Side-chain changes in a nanobody against a bacterial nucleotidyl transferase domain protein

The target was a bacterial protein containing a polymerase nucleotidyl transferase domain. The site was a mostly helical surface with an adjoining loop, mixing hydrophobic, small polar and charged side chains.

Target sequence: MTSALALSPKEKLTVATLLKEFVPDKEVWVFGSRAKGTAKPYSDLDLAIIGEEPLPLLVRVGLEEAFSSSLLPWKVDVLDWATTDAVFRDLIQKDHIVIQTPLENIR

Starting nanobody sequence: EVQLVESGGGVVQPGGSLRLSCVASRILSDDDVMAWYRQTPGNQRDWLATILPDDEIIYADSVKGRFTVSRDNAKNTVYLQMNSLRPEDTALYYCRDVFDNYWGQGTLVTVSS

Folding the sequences together gives this model.
């Protein structure tokens, strides 16, 4: 169901744009109610930034500040996969939607 | 290849204003995501503002209300209007083409009493 995320086209564009700006090299998953198809219009957007190493502080702070400063009408929660415990990782893996795949850098 | 050239930096007193320009070597459109960053010696580049594709402009808390971004696609130029400048705004200011991941050379702003 393509509407499982319950995001408008503009909301999707804002989220995609900010993820490309701050974490273009990361796979990003939606989890929680929006991934399960149980979200309401005002539900948080729960994002997991997939990676083996913790996000640099300035990247994480910048991304969170950018989401907070945007016109998105709900909170965006950013979870750093690298620092997430195995039990929570298992829950997320069982029910998620991939919204970004890494970009390849050309040298 | 794409070149971004920032200009308009200089020395100003606290409380002063400057307008920075970023001219692109290619045609800019409403689909382009452009951003401003700054860097002080020994530190990573700090995000300041981003123009989203729908012309929404978002700002870092540290500059909100003092800095304003605008775009003139006819001139392939993005502007950063800086008001109420403080000594901590002293930095090298960069324009960024976000999706192509290209940076300009930077323009130096010095705010000193």

All structures and outcomes here were computed rather than measured, so they are plausible but untested predictions.

At the start, the nanobody's Y37, T50 and R96 hydrogen-bonded to target E21, and its framework W47 lay against target F22, E65 and A66. CDR2 stretched from target K10 and L13 to the segment spanning S69 to L71. Each trial altered the parent sequence, meaning the best design so far, and was compared with it.

Trial 1 made F99→L and N101→D in CDR3, and the pair was predicted to strengthen binding greatly. F99 had rested against target T17 and K20, whereas L99 hydrogen-bonded to K20 through its backbone. Position 101 had no lasting contact in either form, and nanobody K64 lost its hydrogen bond to target S69. Neither change could be credited alone, and both entered the parent sequence.

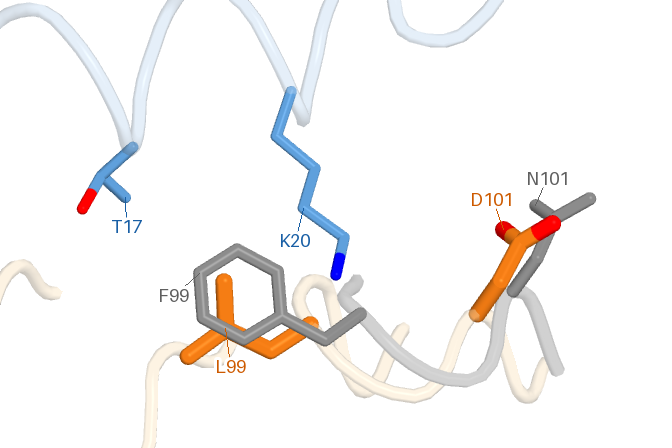
F99→L and N101→D are shown with target T17 and K20, with old side chains gray, new ones orange and target residues blue. Here and below, any dashes link polar atoms that lie close in one sampled model; the text goes by what most predictions agree on, which may be fewer bonds.

Trial 2 combined E56→D and Y59→H in CDR2 with L99→I in CDR3. The variant was expected to be a much weaker binder. E56 had formed a salt bridge with target K10 and a hydrogen bond to the L71 backbone, while the backbones of Y59 and L99 bonded to target S69 and K20. The variant could not be placed reliably, so aspartate's shorter reach was only a possible cause.

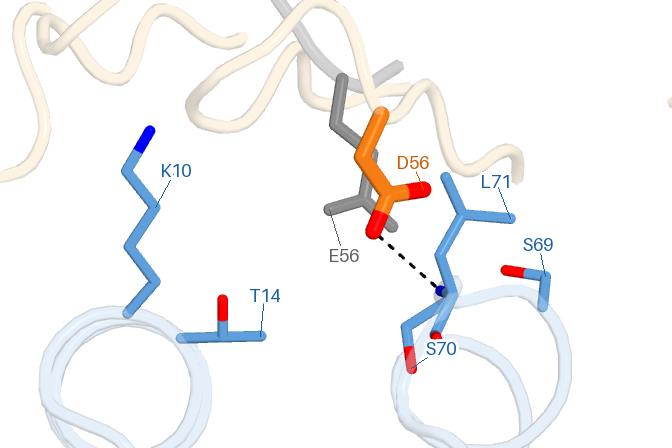
E56→D is shown with target K10, T14, S69, S70 and L71.

In trial 3, D31→S in CDR1 and P53→S in CDR2 were together computed to be about neutral. Position 31 made no stable contact either way. Serine only grazed target L13, where proline had packed, and nanobody L52 lost touch with target L18, suggesting that these contacts were dispensable. The parent sequence was kept.

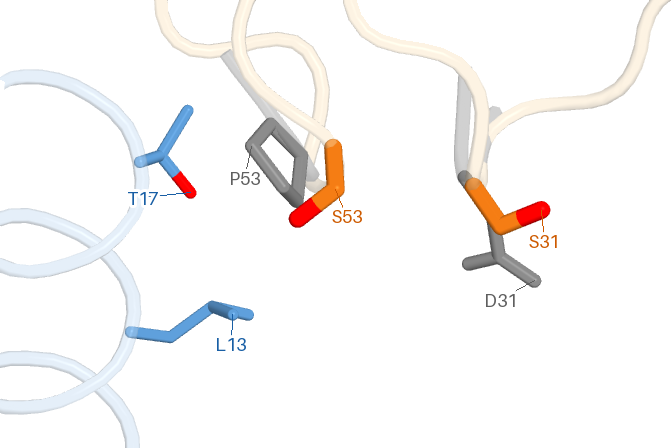
P53→S and D31→S are shown with target L13 and T17.

Trial 4 introduced T50→S and Y59→L in CDR2 along with L99→Y, a set predicted to weaken binding sharply. T50 had both hydrogen-bonded to and packed against target E21, while positions 59 and 99 had bonded through their backbones. Serine keeps the hydroxyl but lacks threonine's methyl, which may have mattered, although no dependable complex emerged to show it.

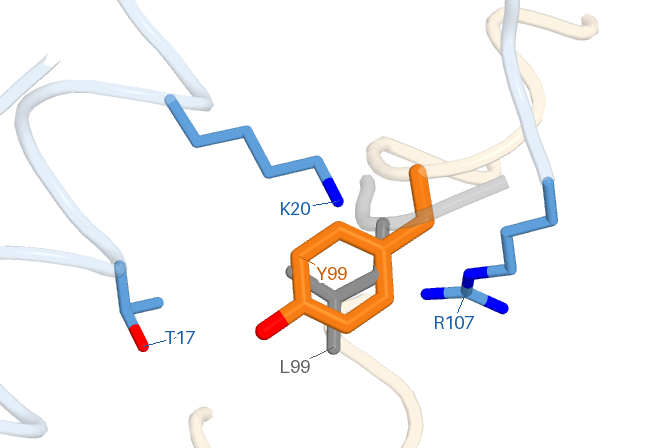
L99→Y is shown with target T17, K20 and R107.

T50→L, L52→D and I58→M, all in CDR2, made up trial 5 and were computed to be highly unfavorable. Leucine removed the hydroxyl that had bonded to target E21, aspartate put a charge where L52 had met target T17 and L18, and flexible methionine replaced a branched residue seated on target L18, A66, S69 and S70. Any of these could have hurt, and the new contacts were uncertain.

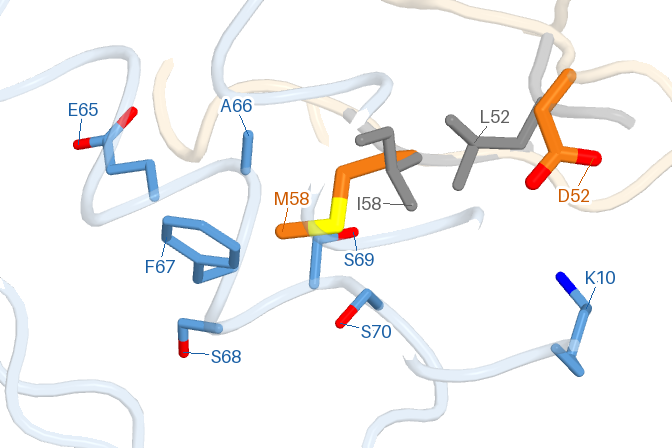
I58→M and L52→D are overlaid on the parent's pose, with target K10 and E65 through S70.

Trial 6 paired A35→K in CDR1 with I58→S and was expected to give a far weaker binder. A35 had only brushed target E21. Lysine might complement that acid but may have lacked room, while serine offered little of isoleucine's hydrophobic surface. With no trustworthy placement, these explanations could not be separated.

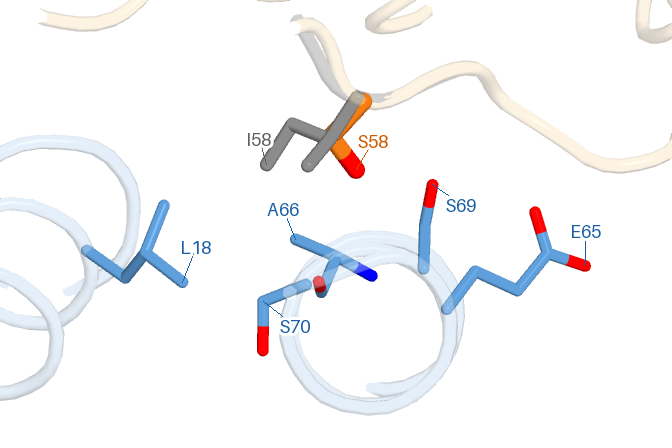
I58→S is overlaid on the parent's pose, with target L18, A66, S69 and S70.

For trial 7, D54→W and E56→Q in CDR2 joined R96→Y in CDR3, and binding was predicted to weaken greatly. Tryptophan lay against target K10, E11 and L71, where aspartate had hardly reached K10. Q56 bonded to the backbone of target S69 and L71 but lost the K10 salt bridge. Y96 gave up arginine's bond to the target E21 backbone and merely skimmed K20. The added packing apparently could not offset the polar losses.

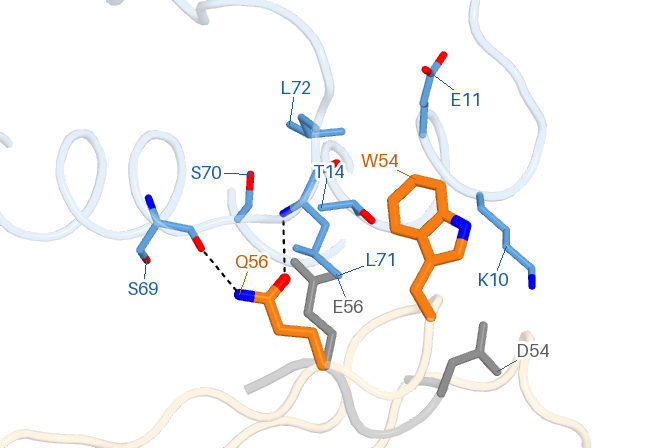
E56→Q and D54→W are shown with target K10, E11, S69, S70 and L71.

Trial 8 brought S29→F and D31→S in CDR1 together with V98→T in CDR3, and was computed to be strongly unfavorable. Positions 29 and 31 had no persistent contact before or after, and threonine leaned on target E21 as valine had. The contacts did not explain the loss.

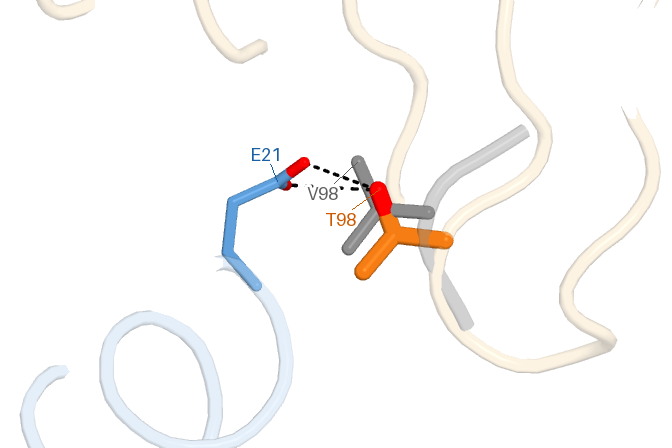
V98→T is shown with target E21.

With T50→Q, D54→G and L99→I, the trial 9 variant was expected to be a much weaker binder. D54 had contributed little contact, but T50 had bonded to target E21 and the L99 backbone to target K20. Glutamine may have been too long to replace threonine, though the variant's binding geometry remained unresolved.

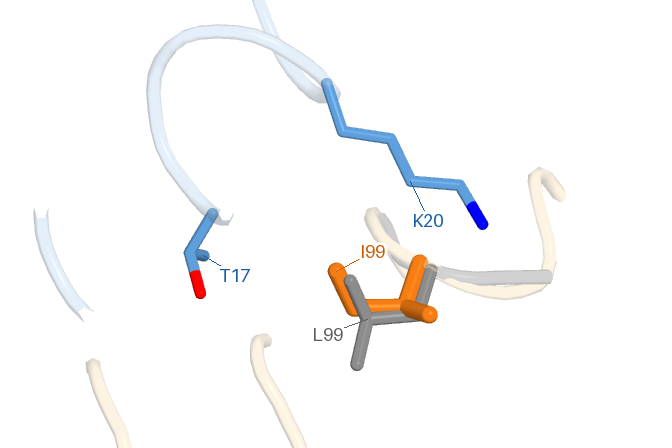
L99→I is overlaid on the parent's pose, with target T17 and K20.

Trial 10 made P53→I, I57→V and I58→V in CDR2, which together were predicted to strengthen binding. I53 packed against target L13 as proline had, and V57 gained a faint touch on target S69. V58 kept target A66, S69 and S70, but both it and nanobody L52 lost target L18. The smaller valine may have fitted this surface better, though the trial did not isolate it. All three changes passed into the parent sequence.

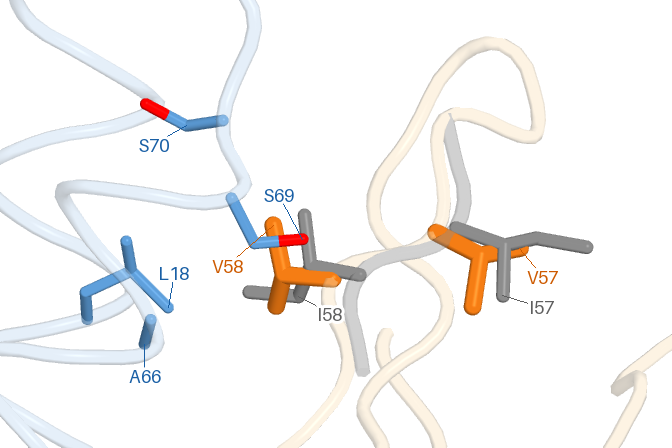
I58→V and I57→V are shown with target L18, A66, S69 and S70.

In trial 11, V33→S in CDR1 and Y59→P were computed to be very unfavorable. Serine kept valine's contact with target T17 and added a hydrogen bond. Proline, which has no backbone NH to donate, lost the bond to target S69, a plausible cause of the decline. Elsewhere, nanobody L52 and I53 gained contact with target T14 and K10, respectively, while W47 lost target G62.

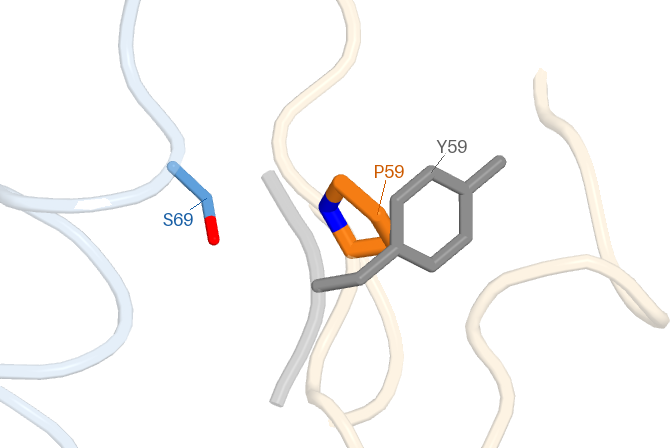
Y59→P is shown with target S69.

Trial 12 combined D31→S with the reversal V58→I and was predicted to weaken binding markedly. Position 31 still had no stable contact, while isoleucine regained target L18 and kept A66, S69 and S70. Because D31→S had been part of a neutral pair in trial 3, isoleucine was the likelier cause, despite touching more of the target.

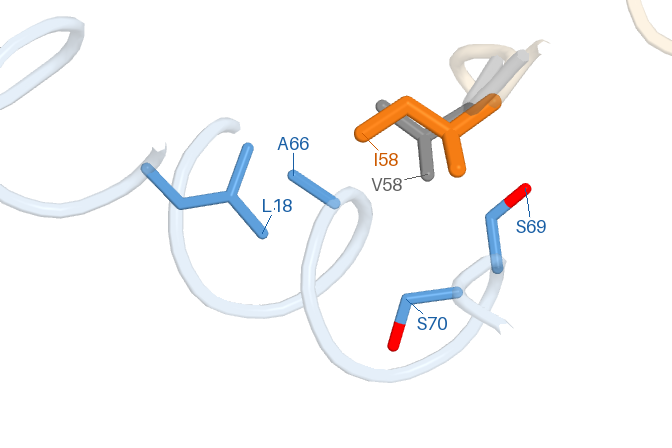
V58→I is shown with target L18, A66, S69 and S70.

The CDR3 changes V98→N and L99→E in trial 13 were expected to yield a far weaker binder. V98 had lain against target E21, and the L99 backbone had bonded to target K20. No reliable arrangement was found for the variant, but lost hydrophobic surface or a new acid near target E21 could have been responsible.

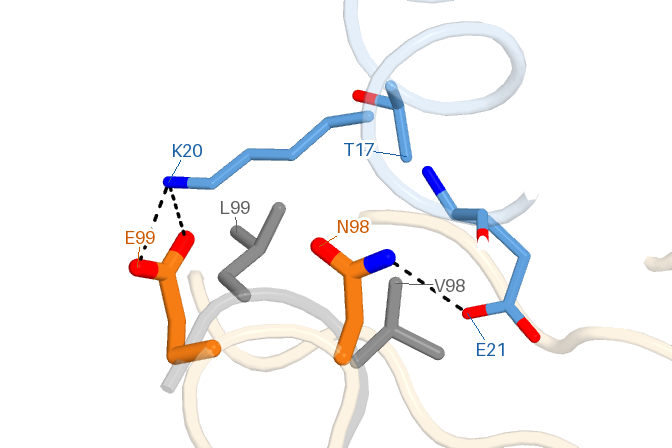
V98→N and L99→E are shown with target T17, K20 and E21.

Trial 14 tested V57→T, V58→I and V98→T, a combination computed to be highly unfavorable. Position 57 still only grazed target S69, and I58 again reached target L18. T98 added a hydrogen bond to target E21, while nanobody T50 stopped packing against that residue. V58→I and V98→T had each appeared in an earlier unfavorable trial, so either might have contributed.

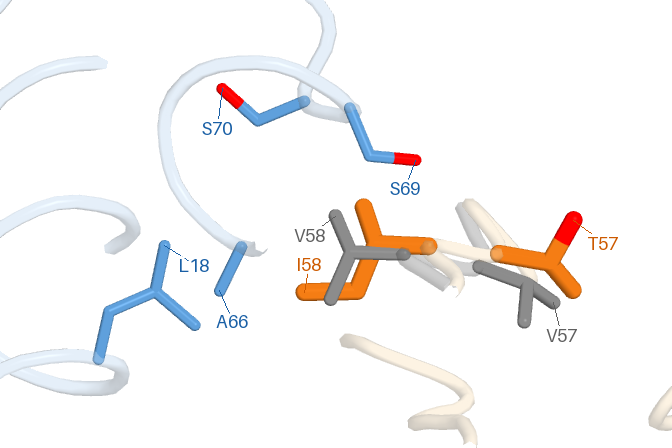
V58→I and V57→T are shown with target L18, A66, S69 and S70.

V33→M, L52→Q and D54→I followed in trial 15 and were predicted to weaken binding severely. V33 and L52 had both rested on target T17, with D54 at the fringe of target K10. Longer or more polar side chains may have disturbed the fit around T17, although the new contacts could not be established.

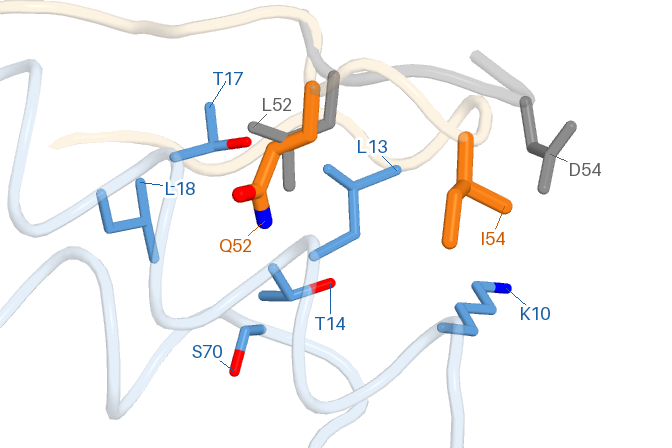
L52→Q and D54→I are overlaid on the parent's pose, with target K10, L13, T14, T17 and L18.

Trial 16 made E56→I, V58→M and R96→H, and the result was expected to be a much weaker binder. In this parent sequence, E56 lacked its earlier salt bridge but still bonded to the target L71 backbone, which an isoleucine side chain cannot do. Histidine probably lacked arginine's reach to the target E21 backbone, and methionine may have crowded valine's place by target A66. The variant's position was too uncertain to check this.

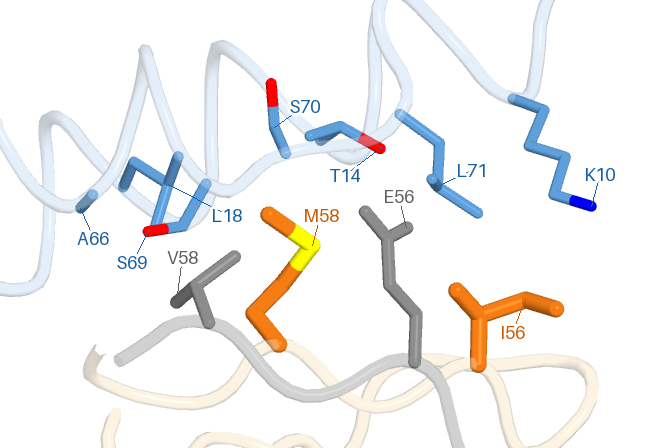
V58→M and E56→I are shown with target K10, L18, A66, S69, S70 and L71.

In trial 17, A35→E, I53→F and V58→L were computed to be strongly unfavorable. Glutamate put a like charge near target E21, while larger side chains replaced I53 at target L13 and V58 at target A66, S69 and S70. Repulsion or crowding was plausible, but no convincing complex was available to distinguish them.

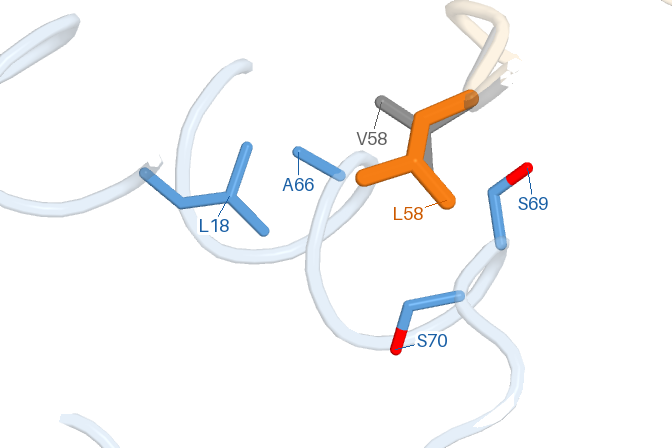
V58→L is overlaid on the parent's pose, with target L18, A66, S69 and S70.

Trial 18 paired L52→F with L99→A and was predicted to weaken binding greatly. Phenylalanine may have been too bulky for leucine's place against target T17. Alanine could in principle keep the backbone bond to target K20, but might have supported CDR3 less well. How this variant would sit on the target was unclear.

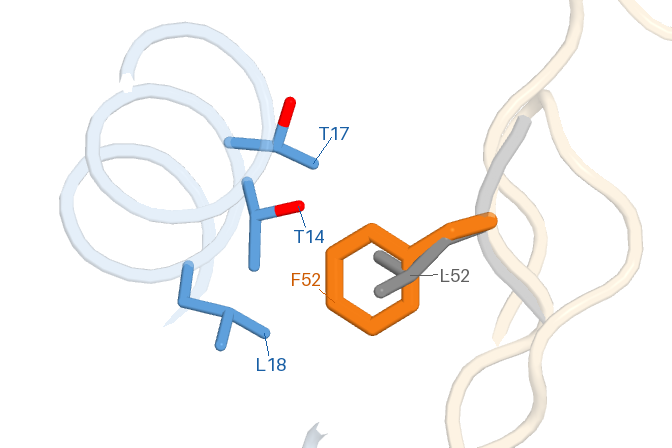
L52→F is overlaid on the parent's pose, with target T14, T17 and L18.

The best design came from trial 10 and carried P53→I, I57→V, I58→V, F99→L and N101→D. It was expected to be a much stronger binder than the starting nanobody, and its interface was modelled with confidence.

Final nanobody sequence: EVQLVESGGGVVQPGGSLRLSCVASRILSDDDVMAWYRQTPGNQRDWLATILIDDEVVYADSVKGRFTVSRDNAKNTVYLQMNSLRPEDTALYYCRDVLDDYWGQGTLVTVSS

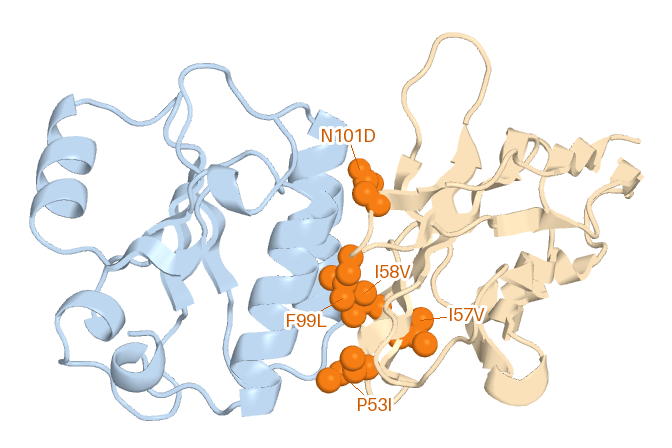
The whole final complex is shown with the target pale blue, the nanobody pale orange and side chains that differ from the start as orange spheres.

Overall, the predictions favored a binder that surrounded target E21, with hydrogen bonds from Y37, W47 and T50, a long R96 reaching its backbone, and nonpolar V98 alongside. They favored aliphatic side chains at binder positions 33 and 52 against target T17, and leucine at 99, whose backbone bonded to target K20. Binder position 53, beside target L13, seemed more tolerant. Across the site, the preferred design laid aromatic W47 over target F22, G62, E65 and A66, set compact V58 against target A66, S69 and S70, and used E56 and the Y59 backbone to bond to target L71 and S69.

The predictions disfavored variants with charges at binder position 35, anything larger than valine at 58, proline at 59, polar residues at 98, or replacements of T50, L52, E56, R96 or L99. Because these changes came in combinations, each individual preference remained an inference. Extra packing or an added hydrogen bond was not enough to improve predicted binding, and both gains came from modest substitutions that preserved the hydrogen bonds around target E21.